# Shaping an antibody against L-rhamnose mutarotase

Our target was L-rhamnose mutarotase from Shouchella clausii: MIRKATVMKVYKDKYDDYKQRHDKLWPEMAEMLKAHGVHHYSIFLLEETGQLFAYLLVEDEDSFSEVAKTEICQKWWAYMAPLMETNDDLSPVSHDLKEVFYLA

We started from this antibody Fv, numbered sequentially along each chain: VH: EVQLVQSGAEVKKPGSSVKVSCKASGGTYIDLAASWVRQAPGQGLEWMGVIRLIDGITDYAQKFQGRVTITADESTSTAYMELSSLRSEDTAVYYCARLVFVPGELSVTYWGQGTLVTVSS VL: NFMLTQPHSVSESPGKTVTISCTRSSGSITSNFVQWYQQRPGSAPTTVIYRNDLRPSGVPDRFSGSIDSSSNSASLTISGLKTEDEADYYCQSYDSSLRGRVFGGGTKLTVL

Predicted structure:
């Protein structure tokens, strides 16, 4: 499986709301991610900066690229948009992180 | 295909207000956000503000803060922009620009035909 | 706040290729996606490029977008120029801190 890591940013007064919405992740969103080969999806908050560090395993990059083209993903992004930095199209501002070390 | 139709041209006196509408129709789509952009004669595009359609949250350009109000009516798929305290420099074509998602594609902006607002005594 | 700077005008012959630049004044051009809009005389703008390099359905593949982080700029490239490509072209990015769209000043393309 392919290891992926990204960084996003949540607004400082929205930390609790961000967590609560993910604790109640919509079942259809969870099912869609699993159907697209996403595994072990973790998001870590650095409270000093509001940075959100996501780590996940994907079975296949092409399948993962289709996540953004689903109705449920677009609705989830629009739902989350008030809490975090987004692009013009409501997708999260996200930066891919380069893997510099791995210990199996 | 998504079609955006705006209300007709208006002639207004200084100090009055104008409300422009933008109705979306056609095809299967999800309407995510509606922005308003204006263009003065012979000039470029100027962003005025946006409403996000899922939660109704608005953001306005600082230049228009306090004079512009953007609203939406979900039942008619119509966005509105109201500009108050009109001045002659508000003479422009007003465009709606809507962020639209079609399942199986990424979101893209579609534009209405524009509404000419002329402010003169 | 940042500005997007475009050349005022460009011209080229039918069948040739033109590139229109869009330079960001502060912060990185890669901080947010760049869109490109075509506006023919008397008409509303239409989207020709979004998310830096994607074309909406119906836009010919001779339109392409690119990003050059070393010059802090985006570019719209139009190959196989046609007289119908004569229009004003605007780049647009997004300032996520102000939650607002930023437009370039526009470029008039003349096809001679």
């Amino acid at each position: 499986m392919i290891r992926k890591a990204t960084v996003m940013k949540v607004y400082k007064d929205k930390y609790d709301d961000y967590k609560q919405r993910h604790d109640k992740l919509w079942p259809e969103m969870a099912e869609m991610l699993k159907a697209h080969g996403v595994h072990h999806y973790s998001i870590f908050l650095l409270e000093e900066t509001g940075q959100l560090f996501a780590y996940l395993l994907v079975e296949d990059e092409d399948s993962f690229s289709e996540v953004a083209k689903t109705e449920i993903c677009q609705k989830w992004w629009a739902y989350m948009a008030p809490l975090m930095e987004t692009n013009d199209d409501l997708s999260p501002v996200s930066h891919d992180l380069k893997e510099v070390f791995y210990l199996a | 295909e998504v079609q955006l139709v705006q209300s007709g041209a208006e002639v207004k006196k200084p100090g009055s207000s104008v409300k422009v509408s933008c109705k979306a129709s056609g095809g299967t789509y999800i309407d995510l956000a509606a922005s308003w952009v204006r263009q003065a004669p012979g000039q470029g595009l100027e962003w005025m503000g946006v409403i996000r359609l899922i939660d109704g949250i608005t953001d306005y350009a600082q230049k228009f803060q306090g004079r512009v109000t953007i609203t939406a009516d979900e039942s008619t798929s119509t966005a509105y922009m109201e500009l108050s305290s009109l001045r002659s420099e508000d003479t422009a074509v007003y465009y709606c620009a809507r962020l639209v998602f079609v399942p199986g594609e990424l979101s893209v902006t579609y534009w209405g035909q524009g509404t000419l607002v002329t402010v003169s005594s | 706040n940042f500005m997007l700077t475009q050349p005022h005008s460009v011209s080229e012959s039918p069948g040739k290729t033109v590139t229109i630049s869009c330079t960001r004044s502060s912060g990185s051009i890669t901080s947010n996606f760049v869109q490109w809009y075509q506006q023919r005389p008397g008409s509303a703008p239409t989207t020709v490029i979004y998310r830096n390099d994607l074309r909406p359905s119906g836009v010919p593949d001779r339109f392409s977008g690119s990003i050059d982080s070393s010059s802090n700029s985006a570019s719209l490239t139009i190959s196989g120029l046609k007289t119908e490509d004569e229009a004003d072209y605007y780049c647009q990015s997004y300032d996520s801190s102000l939650r607002g769209r930023v437009f370039g000043g526009g470029t008039k393309l003349t096809v001679l």

Nothing here was measured: the structures and the effects on binding were all computed predictions.

## The heavy-chain loops and their neighbours

The first mutant, H:D55G/H:E105Y, came out slightly ahead in the prediction and became the running best. H: and L: mark the antibody's heavy and light chains; target residues carry no prefix. H:Asp55 had only grazed Pro82, and glycine made no lasting contact, while position H:105 stayed at the fringe of Lys69. Elsewhere, H:Leu32 settled against Gln74, H:Ser107 lost its hydrogen bond to that residue, and the L:Ser96 backbone bonded to Tyr11. The small benefit may therefore have been indirect.

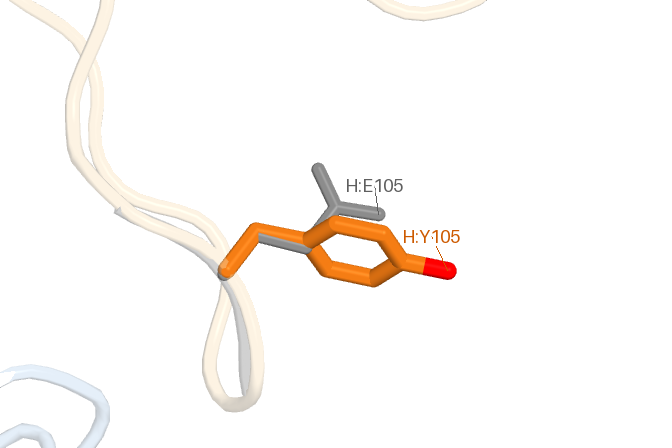
H:E105Y, with the old side chain gray and the new one orange; target residues, blue in other close-ups, were too distant to draw. In every panel, a dashed line is a polar contact in that particular model; the text goes by what most predictions agree on, which may be fewer bonds.

H:L99Y/H:G104E/L:Y94N ranked far worse than the running best. H:Leu99 had rested on Asp89 and Leu90, H:Gly104 had bonded backbone to backbone with Lys69, and L:Tyr94 had covered Thr86, Asn87 and Asp88. The mutant could not be placed reliably on the target, so we had no new contacts to read and no single edit to blame.

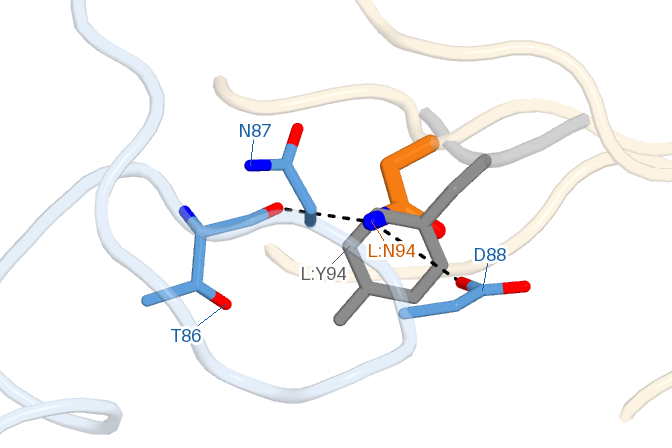
L:Y94N, with target residues Thr86, Asn87 and Asp88.

H:R52Y left predicted affinity about where it was and was set aside. The arginine had skimmed Ala81 and Leu90, whereas tyrosine lay against Leu90, a reasonable partner for an aromatic ring. L:Gln35 and L:Arg101 also gained hydrogen bonds to Asp88, yet these additions brought no clear advantage.

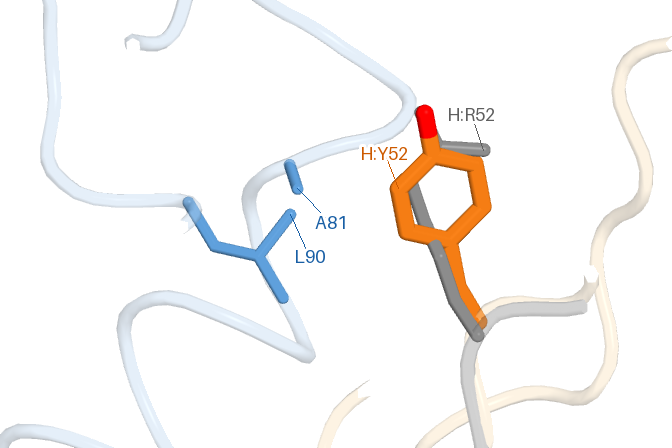
H:R52Y beside the target's Ala81 and Leu90.

With H:I54E, the ranking again hardly moved, and we kept the running best. Isoleucine had spanned Lys75, Ala78 and Tyr79 on a target helix; glutamate retained only Ala78. Although Lys75 offered a positive charge, no salt bridge appeared.

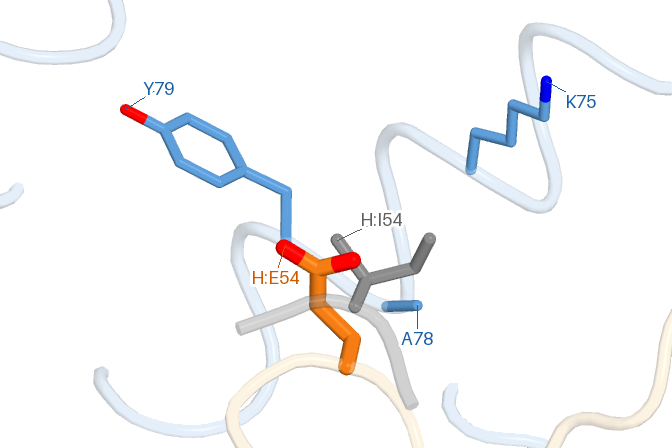
H:I54E facing Lys75, Ala78 and Tyr79 of the target.

## The light chain at the Asp88 loop

L:F33Y ranked about level with the running best and was not retained. Either ring leaned on Asn87, and the added hydroxyl found no hydrogen-bond partner on the target. L:Gln35 gained a bond to Asp88, while L:Ser96 lost its bond to Tyr11.

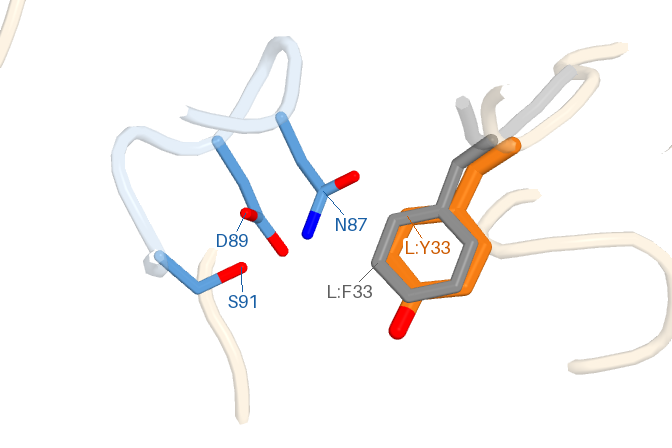
L:F33Y near target residues Asn87, Asp89 and Ser91.

L:N32Y/L:S96N was predicted to leave binding essentially unchanged, so it too was dropped. Position L:32 exchanged a hydrogen bond to the Asp88 backbone for packing against Val93. L:Asn96 still reached Tyr11 and Glu85, and added a bond to the Thr86 backbone. Perhaps the gains and losses cancelled.

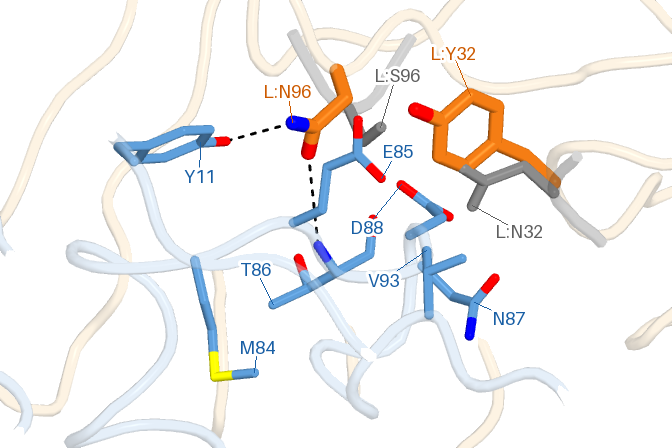
L:N32Y/L:S96N, with target residues including Tyr11, Glu85, Thr86, Asp88 and Val93.

For L:Q92Y/L:S96K, predicted affinity was lower, and neither edit survived. L:Tyr92 preserved glutamine's hydrogen bond to Asp88 and also pressed against that residue, while L:Arg101 lost its packing there. L:Lys96 engaged Tyr11 but gave up serine's contact with Glu85. The larger side chains may have disturbed the fit around this loop.

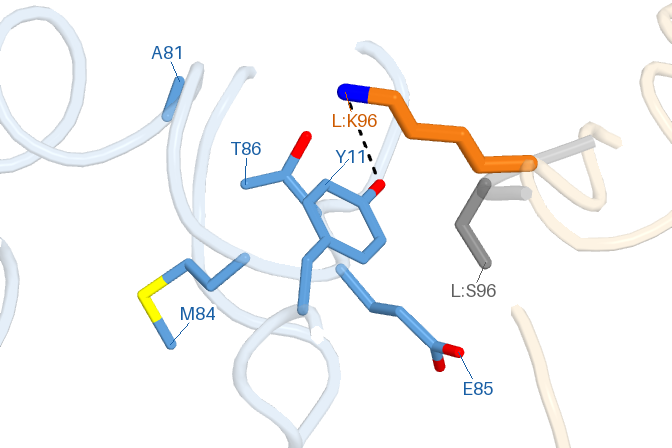
L:S96K among target residues including Tyr11, Glu85 and Thr86.

## The Gln74 helix and adjoining loops

The modelled interface improved with H:S107P, which became the running best. Serine had only brushed Gln74 and Asp89; proline sat against Gln74, although H:Leu32 lost its own contact there. Proline offers a compact nonpolar ring and restricts the backbone, so better packing or a steadier CDR-H3 loop could explain the result.

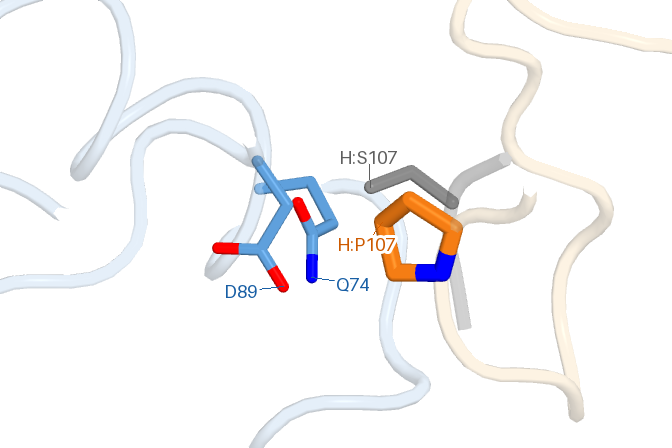
H:S107P with the target's Gln74 and Asp89.

H:R52Y/H:I57A/L:Y94R was predicted to strengthen binding, and all three edits were carried forward. Where H:Arg52 had by now rested on Leu90, tyrosine reached across Ala81, Pro82 and Leu90, a nonpolar patch. The smaller H:Ala57 still met Pro82. L:Arg94 replaced tyrosine's packing on Asn87 and Asp88 with hydrogen bonds to the side chain and backbone of Thr86. CDR-H1 also gained contact along the helix, while H:Leu106 left Ala68 and Lys69.

Remember that H:R52Y alone had made little difference on an earlier background. Trimming H:57 may have given the ring room, or L:Arg94 may have supplied the benefit; this mutant could not tell us which.

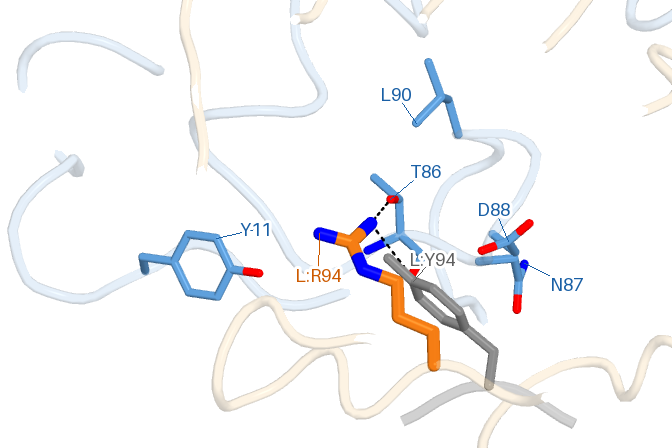
L:Y94R with target residues Tyr11, Thr86, Asn87, Asp88 and Leu90.

H:G104N came out neither ahead nor behind in the prediction, and glycine stayed. Asparagine made the same main-chain hydrogen bond with the Lys69 backbone. Such a bond needs no particular side chain, which probably explained the tolerance.

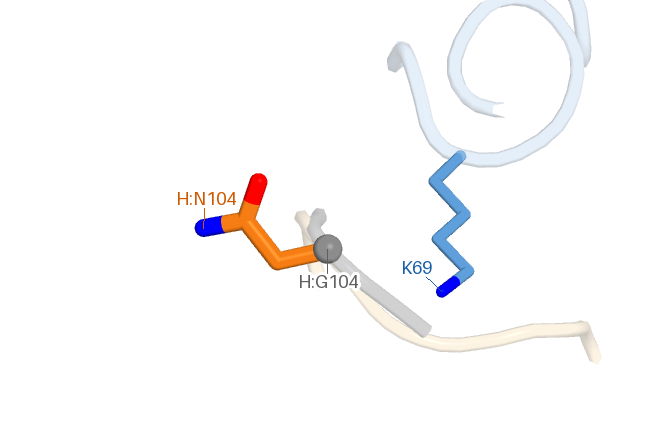
H:G104N next to the target's Lys69.

H:A57R ranked worse and was discarded. Arginine kept alanine's contact with Pro82 and formed a salt bridge with Asp17, but it also brought positive charge close to Lys14 and Arg21. Meanwhile, L:Arg99 lost its salt bridge with Asp13, and L:Arg94 its bond to the Thr86 side chain. Repulsion and those losses plausibly outweighed the new pairing, a reason to look at all the charges around a potential partner.

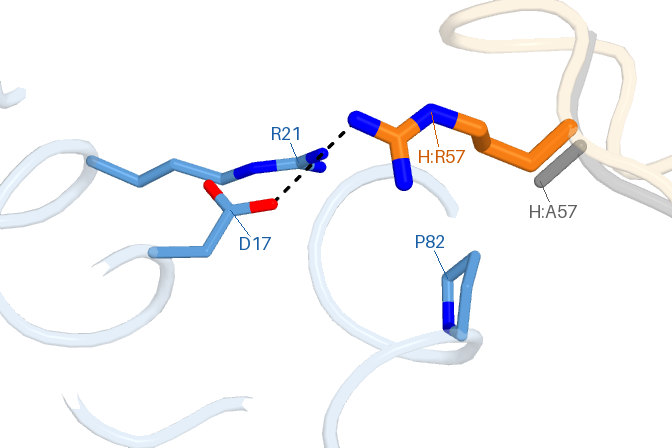
H:A57R with target residues Asp17, Arg21 and Pro82.

## CDR-H3 along Lys69 to Gln74

Predicted affinity held roughly steady with H:F101D/L:S97V, which was not adopted. Phenylalanine had stretched over Lys69, Thr70, Glu71 and Gln74; aspartate kept only Gln74, and the H:Gly104 backbone bond disappeared. Position L:97 remained marginal to Tyr11 and Glu85. New contacts from L:Asn32 to Thr86, Asn87 and Asp88 may have compensated, but the contacts did not clearly explain why losing the ring cost so little.

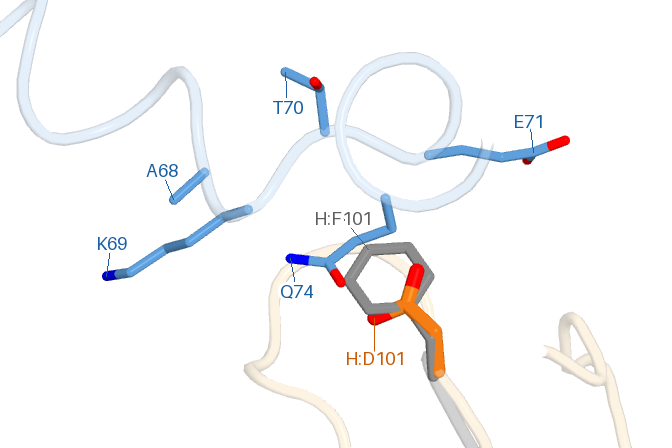
H:F101D alongside the target's Ala68, Lys69, Thr70, Glu71 and Gln74.

H:F101Y/H:Y105G ranked slightly better and took over as the running best. H:Tyr101 preserved phenylalanine's packing and added hydrogen bonds to the backbones of Lys69 and Glu71, while H:Gly104 let go of Lys69. Position H:105 had little contact before or after. A ring that could also hydrogen-bond seemed the likelier source of the gain, though glycine's flexibility might have contributed.

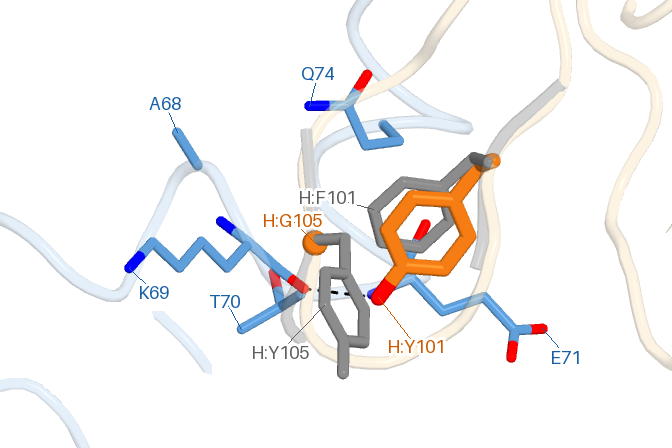
H:F101Y/H:Y105G with target residues Ala68, Lys69, Thr70, Glu71 and Gln74.

## Around Lys75, Asp89 and Asp13

H:I30K/L:Q35Y was predicted to weaken binding, so the running best stood. H:Ile30 had lain against Glu71 and Lys75; lysine kept only Lys75, putting like charges together. L:Gln35 had scarcely reached Asp88, whereas tyrosine contacted Asp88 and Asp89 and hydrogen-bonded to the latter. However, H:Tyr101 lost its bonds to the target backbone. Repulsion and disruption on the heavy-chain side may have cost more than the light chain gained.

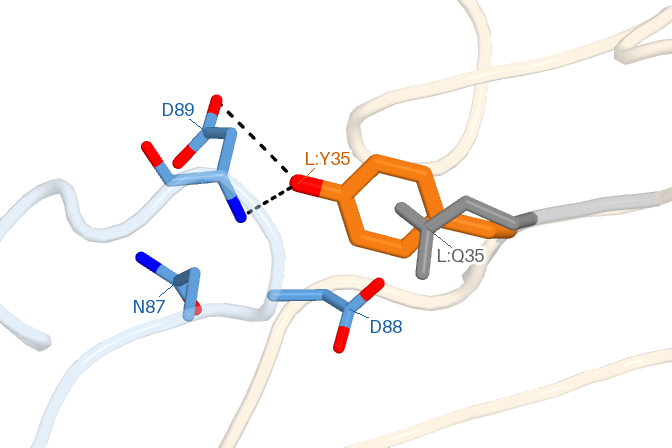
L:Q35Y by the target's Asn87, Asp88 and Asp89.

With H:P107T/L:R99Y, the modelled interface deteriorated, and both edits were left behind. Threonine only skirted Gln74, where proline had packed. L:Arg99 had leaned on Tyr11 and paired with Asp13, but the uncharged tyrosine held no stable contact. L:Ser96 also lost Tyr11 and Glu85. The earlier result for H:S107P suggested that removing proline mattered, although the missing salt bridge could have too.

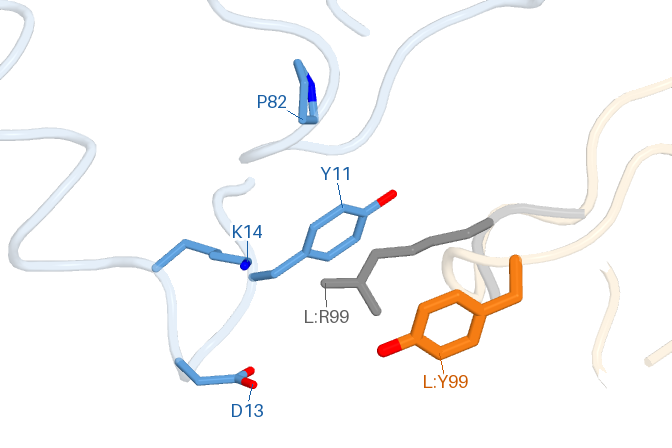
L:R99Y with target residues Tyr11, Asp13, Lys14 and Pro82.

## The interface as a whole

The best design overall carried H:R52Y/H:D55G/H:I57A/H:F101Y/H:E105G/H:S107P/L:Y94R. It came out far ahead of the start in the prediction, with a confidently modelled interface.

Here was its sequence: VH: EVQLVQSGAEVKKPGSSVKVSCKASGGTYIDLAASWVRQAPGQGLEWMGVIYLIGGATDYAQKFQGRVTITADESTSTAYMELSSLRSEDTAVYYCARLVYVPGGLPVTYWGQGTLVTVSS VL: NFMLTQPHSVSESPGKTVTISCTRSSGSITSNFVQWYQQRPGSAPTTVIYRNDLRPSGVPDRFSGSIDSSSNSASLTISGLKTEDEADYYCQSRDSSLRGRVFGGGTKLTVL

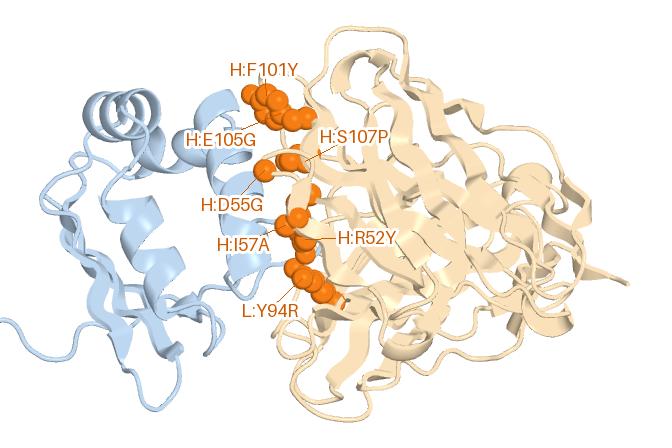
The final complex, with the target pale blue, the binder pale orange and side chains that differ from the start as orange spheres.

So what did this target want? Along its helical face, the predictions favored nonpolar packing: H:Ile30 and H:Leu32 against the helix, H:Tyr52 over Ala81, Pro82 and Leu90, and a small H:Ala57 on Pro82. H:Pro107 against Gln74 had the clearest support, since it helped as a lone edit. At H:101 they leaned toward tyrosine, which combined packing with bonds to the target backbone, though a mutant with aspartate was tolerated.

On the target's loops, the favored designs offered polar and positive partners: L:Arg51 for Asp89, L:Gln92 and L:Arg101 for Asp88, L:Arg94 for Thr86, L:Ser96 for Tyr11 and Glu85, and L:Arg99 for Asp13. H:Leu99 and an aromatic ring at L:33 added packing.

The predictions argued against positive charge at H:57 and probably H:30, both near basic target residues. More tentatively, because the edits came in groups, they disfavored enlarging L:92 and L:96 together, giving up H:Pro107 and L:Arg99, and combining H:L99Y/H:G104E/L:Y94N. Extra contacts alone did not ensure higher predicted affinity; each had to be weighed against nearby charges and whatever was lost elsewhere.